# Tuning an antibody against a DUF2188 domain

The target is a small protein sequence containing a DUF2188 domain. Its site spans strands, the loops beside them and one face of a helix, with a mix of charged, polar and hydrophobic side chains.

Target sequence: MDESRYVVRIHPEQGGWWVTRPQWSPLRYLREQGALENAELMAKLHCLTTGQPSGVVLDTADGERVVRRYG

The binder is an antibody Fv, with its heavy and light chains each numbered sequentially.

Starting design: VH: QVQLQQSGPRLVRPSQTLSLTCAISGDSITSSSARDSWIRQSPSRGLEWLGRTFYYKRWYNDYAVSVKSRITVNPDTSRNQFTLQLNSVTPEDTALYYCARAGTPYYVLGSSALDYWGQGTLVTVSS VL: QSALTQPASVSGSPGQSITISCTGTSSDIGNLFYVNWYQQHPDKAPKVLLYEVYIRPSGVSSRFSGSKSGNTASLTISGLQAEDQADYHCSSLTKSNVMVFGGGTKLTVL

All structures and binding outcomes here are computed, and none has been checked by experiment. Each step is compared with the working design, the best variant so far.

## 1. Heavy Tyr56Ser

Heavy Tyr56Ser is predicted to weaken binding and is dropped. The tyrosine hydrogen-bonds to target His11 and Glu13 and rests against Trp18 and Pro26. Serine is probably too short to do the same, though the variant has no reliable pose to confirm this.

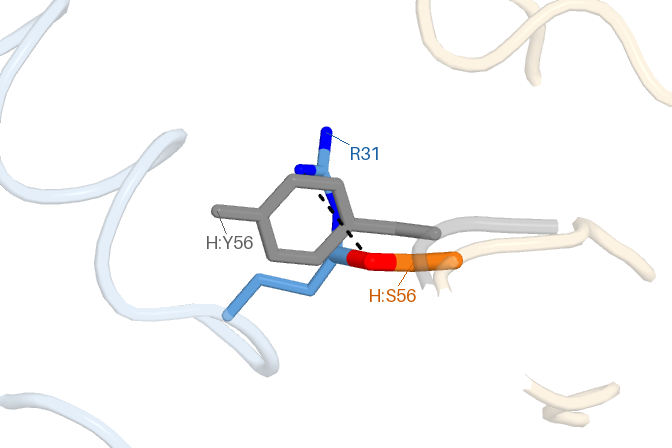
Heavy Tyr56Ser near target Arg31, with the old binder overlaid on the new pose, the old side chain gray, the new one orange and the target blue. Here and below, any dashes link polar atoms that lie close in one sampled model; some don't hold up in repeat predictions, and the text doesn't count them.

## 2. Heavy Tyr56Arg + light Phe33Asn

Heavy Tyr56Arg + light Phe33Asn is expected to be a weaker binder, so the starting design stays. The pair removes the same tyrosine along with a ring that lies against target Glu37. The resulting pose is uncertain, and neither substitution can be singled out.

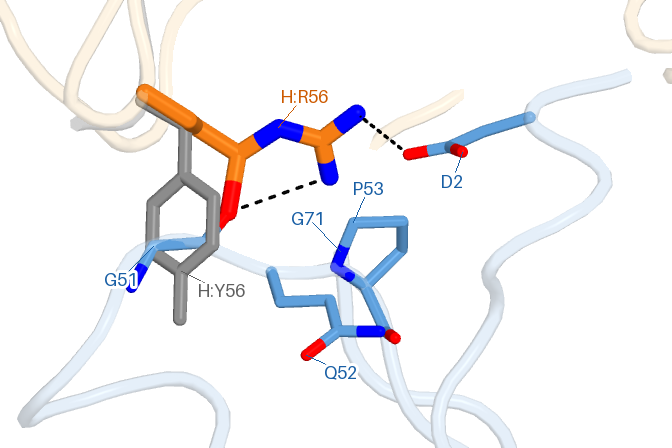
Heavy Tyr56Arg in an overlay on the new pose, with target Asp2, Gly51, Gln52, Pro53 and Gly71.

## 3. Light Tyr34Asp + light Lys95Val

Light Tyr34Asp + light Lys95Val is predicted to strengthen binding greatly, and both enter the working design. Valine keeps the backbone hydrogen bond to target Arg21 and extends the helix contact from Leu45 to Leu41 and Met42. A nonpolar side chain plausibly suits this greasy patch better than lysine.

The aspartate only grazes target Tyr29, whereas the tyrosine lay against Tyr29, Gly34 and Asn38. Nearby, light Phe33 settles against target Gln33 and Gly34. Either substitution, or both, could account for the gain.

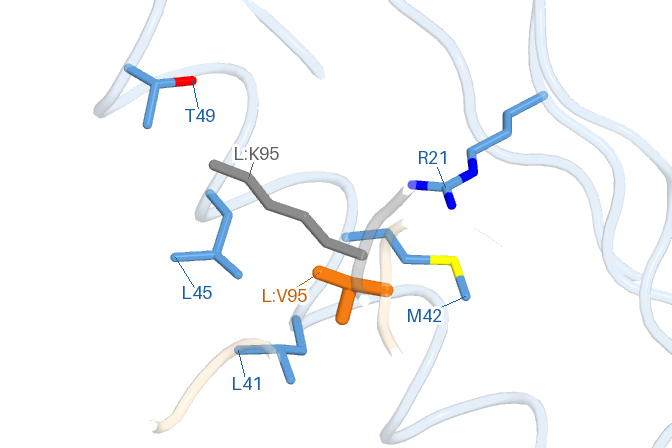
Light Lys95Val with target Arg21, Leu41, Met42, Leu45 and Thr49.

## 4. Heavy Tyr60Gln + light Val95Trp

Predicted binding weakens sharply with heavy Tyr60Gln + light Val95Trp, and the pair is discarded. Glutamine replaces a ring that covers target Ser25 and Pro26, while tryptophan may be too bulky for valine's place on the helix. Without a dependable pose, both explanations are tentative.

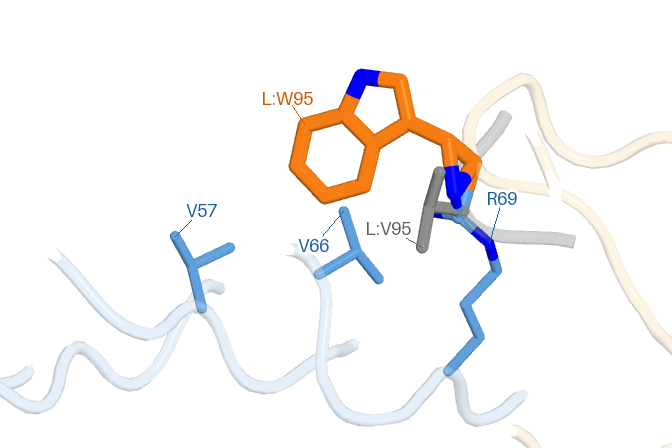
Light Val95Trp in an overlay on the new pose, with target Val57, Val66 and Arg69.

## 5. Heavy Ser112Asn

Heavy Ser112Asn is expected to be a stronger binder and is carried forward. Serine has no lasting contact here, but the longer asparagine hydrogen-bonds to the backbone of target Arg28, taking over that role from heavy Ser111. Light Glu52 and Tyr54 also gain contacts with target Arg31, suggesting that this whole stretch fits better.

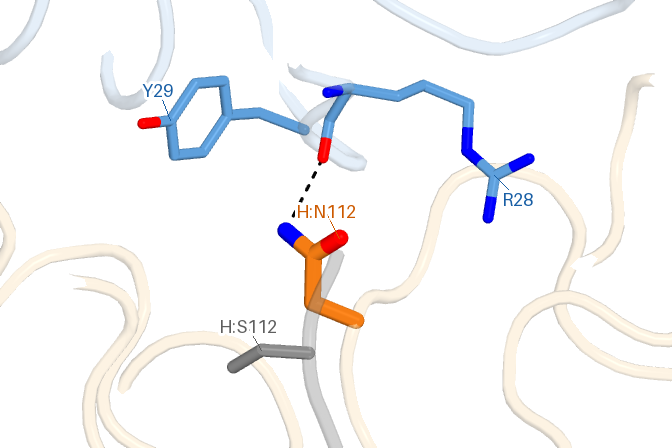
Heavy Ser112Asn with target Arg28 and Tyr29.

## 6. Light Phe33Leu + light Asn97Asp

Light Phe33Leu + light Asn97Asp is predicted to weaken binding greatly, so neither stays. In the working design, the phenylalanine meets target Gln33 and Gly34, and the asparagine hydrogen-bonds to target Arg21 and Ser25 while nestling against Trp24 and Leu27. The variant cannot be placed with confidence, leaving its contacts unknown.

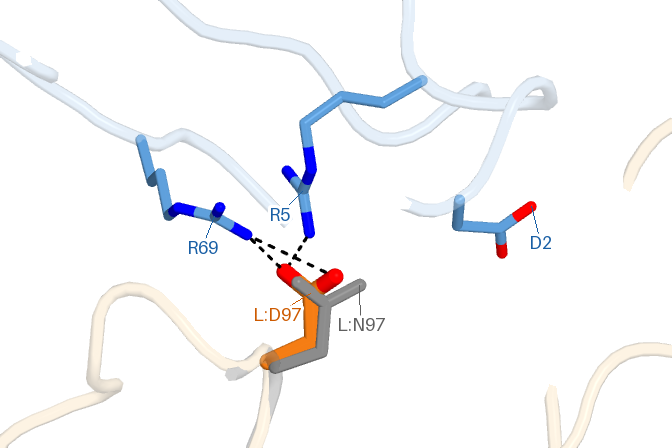
Light Asn97Asp in an overlay on the new pose, with target Asp2, Arg5 and Arg69.

## 7. Heavy Phe54Tyr + heavy Ser111Ile

A much weaker binder is expected from heavy Phe54Tyr + heavy Ser111Ile, which is set aside. The phenylalanine lies against target Ser25 and Pro26, and the serine skims Arg28 and Leu30. Both substitutions add bulk and might crowd the interface, but the pose is too uncertain to tell.

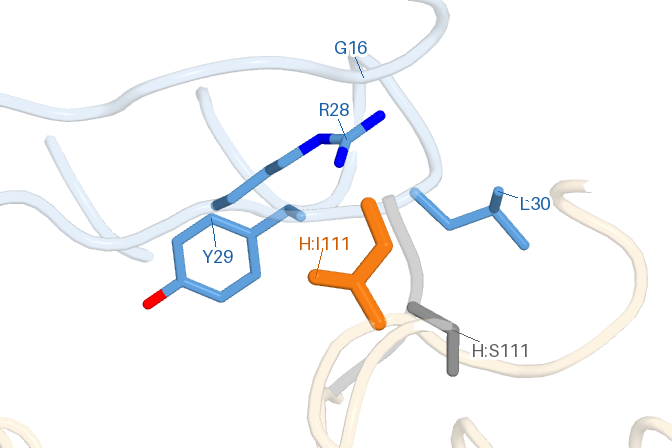
Heavy Ser111Ile with target Gly16, Arg28, Tyr29 and Leu30.

## 8. Light Asn97Asp

On its own, light Asn97Asp is predicted to weaken binding greatly, so asparagine remains. Aspartate forms a salt bridge with target Arg21, yet loses the Trp24 contact and the hydrogen bond to the Ser25 side chain. The salt bridge may not repay the cost of partly burying a charge and giving up the amide's hydrogen-bond donor.

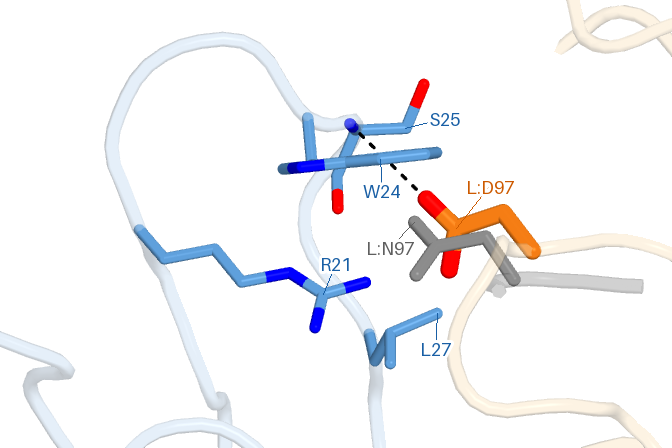
Light Asn97Asp with target Arg21, Trp24, Ser25 and Leu27.

## 9. Heavy Arg52Ala + light Glu52Ala

Heavy Arg52Ala + light Glu52Ala leaves predicted binding about the same and is not adopted. The arginine only brushes target Leu27. The glutamate, however, engages target Leu30 and forms a salt bridge with Arg31, while alanine retains just a backbone hydrogen bond to Arg31. The contacts do not explain why the pair costs so little.

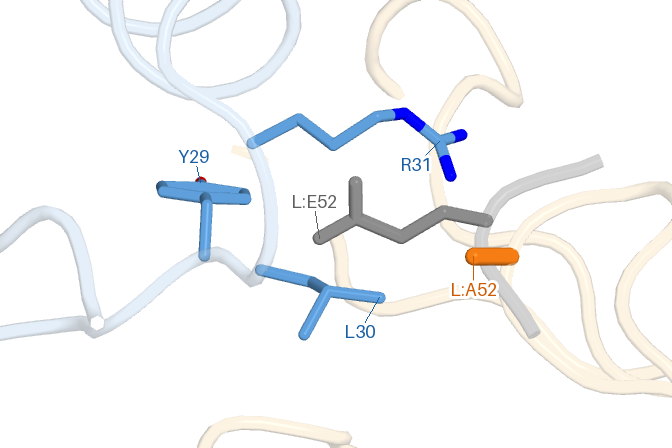
Light Glu52Ala with target Tyr29, Leu30 and Arg31.

## 10. Heavy Phe54Lys + heavy Leu109Asp

Heavy Phe54Lys + heavy Leu109Asp is expected to be a far weaker binder and is dropped. Lysine still touches target Pro26 and adds hydrogen bonds to its backbone and to Ser25. Aspartate, like the leucine before it, makes only glancing contact. Losing the ring or placing new charges at the interface may outweigh the added bonds.

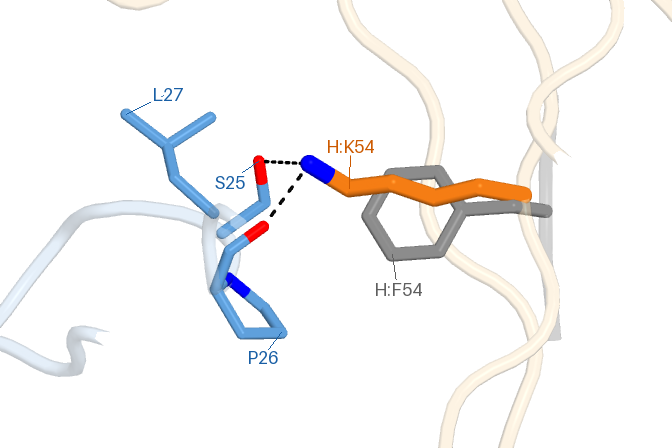
Heavy Phe54Lys with target Ser25, Pro26 and Leu27.

## 11. Heavy Gly103Tyr

With heavy Gly103Tyr, binding is predicted to weaken sharply, and glycine stays. Glycine sits at the edge of target Arg28, whereas tyrosine finds no stable partner. Heavy Ser32 also loses its hydrogen bond to target Gln14, so the large ring may be disturbing neighboring loops.

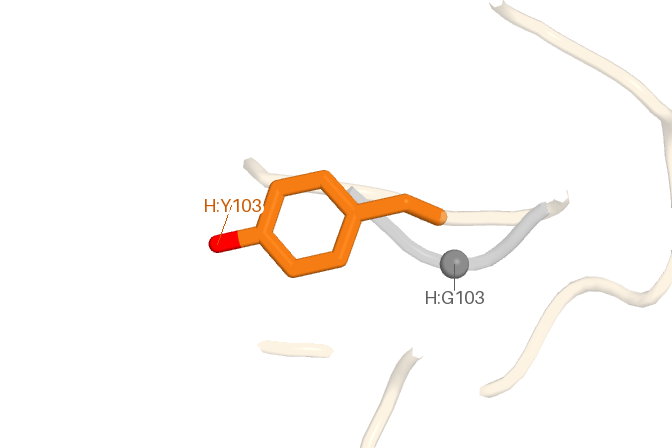
Heavy Gly103Tyr in an overlay on the new pose, with no target residue near enough to draw.

## 12. Heavy Leu109Thr + light Ser26Pro

Heavy Leu109Thr + light Ser26Pro is predicted to strengthen binding, and both join the working design. Neither position makes much contact before or after: threonine grazes target Leu30, and proline loses serine's faint touch on Leu41. The benefit may be indirect, since heavy Ser33 and the backbone of heavy Gly110 now engage target Arg28, although light Asn97 loses its bond to the target Ser25 side chain.

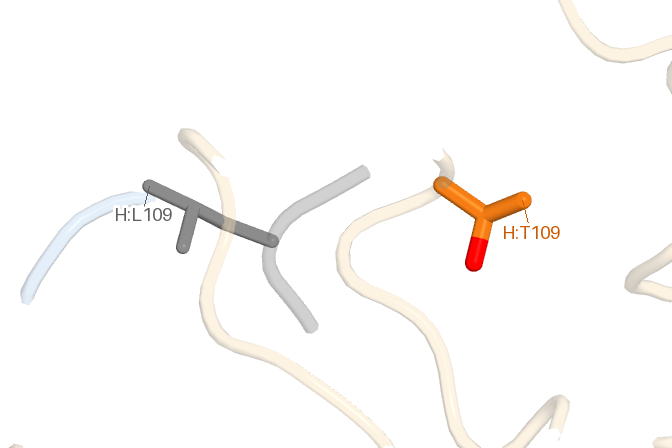
Heavy Leu109Thr in an overlay on the new pose, with no target residue near enough to draw.

## 13. Heavy Thr109Leu

The reversal heavy Thr109Leu is expected to give a weaker binder, so threonine is kept. Leucine regains only marginal contacts with target Gln14 and Gly15. Because light Pro26 is unchanged, this comparison shows that threonine itself contributes, perhaps by shaping its loop.

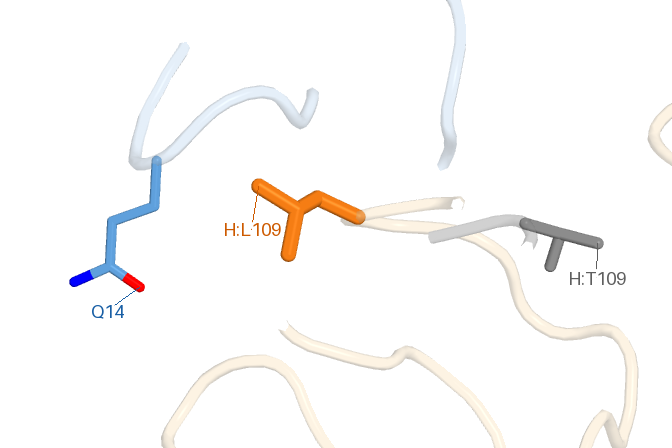
Heavy Thr109Leu in an overlay on the new pose, with target Gln14.

## 14. Light Asn31His + light Asn97Ile

Light Asn31His + light Asn97Ile is predicted to weaken binding greatly and is discarded. Histidine makes firmer contact with target Leu41. Isoleucine still fits against target Trp24 and Leu27, but the hydrogen bonds to Arg21 and the Ser25 backbone vanish. A need for the amide would fit step 8 too, though histidine may share the blame.

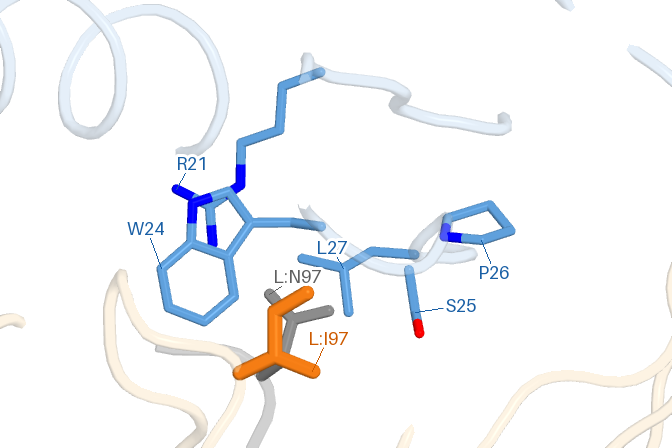
Light Asn97Ile with target Arg21, Trp24, Ser25, Pro26 and Leu27.

## 15. Heavy Tyr56Phe + heavy Gly103Pro

Weaker binding is predicted for heavy Tyr56Phe + heavy Gly103Pro, and the working design stands. Phenylalanine preserves the ring contacts but lacks the hydroxyl that bonds to target His11 and Glu13. Proline gains a backbone hydrogen bond to target Arg28. The missing hydroxyl, a stiffer loop or both could be responsible.

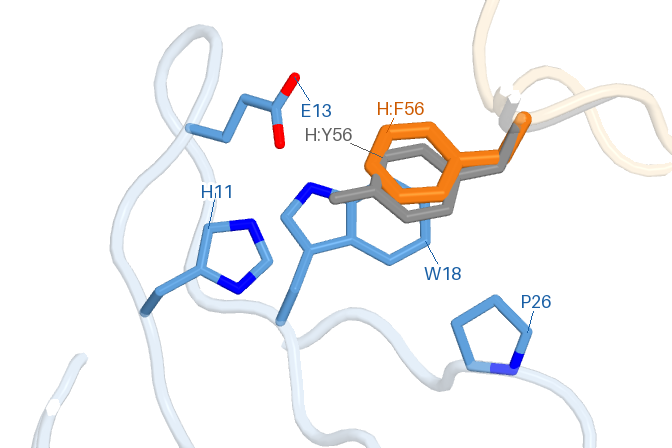
Heavy Tyr56Phe with target His11, Glu13, Trp18 and Pro26.

## The best design

The variant from step 12 is the best overall. It carries heavy Leu109Thr + Ser112Asn and light Ser26Pro + Tyr34Asp + Lys95Val. Its interface is modelled with confidence, and it is expected to be a far stronger binder than the start.

Final design: VH: QVQLQQSGPRLVRPSQTLSLTCAISGDSITSSSARDSWIRQSPSRGLEWLGRTFYYKRWYNDYAVSVKSRITVNPDTSRNQFTLQLNSVTPEDTALYYCARAGTPYYVTGSNALDYWGQGTLVTVSS VL: QSALTQPASVSGSPGQSITISCTGTPSDIGNLFDVNWYQQHPDKAPKVLLYEVYIRPSGVSSRFSGSKSGNTASLTISGLQAEDQADYHCSSLTVSNVMVFGGGTKLTVL

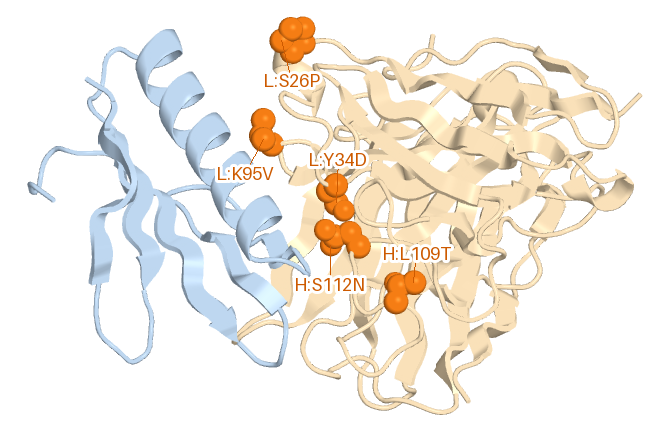
The final complex, with the target pale blue, the binder pale orange and side chains that differ from the start as orange spheres.

## What this target wants

The predictions favor aromatic cover around target Ser25 and Pro26, supplied by heavy Phe54, Tyr56 and Tyr60. The evidence is clearest for Tyr56, which also reaches target His11 and Glu13, since the other two change only in pairs. Beside target Arg21 and Trp24, they favor the neutral amide of light Asn97.

Along the target helix, the preferred combination is a compact hydrophobic valine at light 95 with aspartate at light 34. Near target Arg28, it is an asparagine at heavy 112 that reaches the backbone, supported by threonine at heavy 109 and glycine at heavy 103.

The predictions argue against shrinking heavy 56, putting a large ring at heavy 103 or placing a negative charge at light 97. Salt bridges alone are a poor guide here: one variant gains a bridge to target Arg21 and fares much worse, while another loses a bridge to target Arg31 with little change in predicted binding.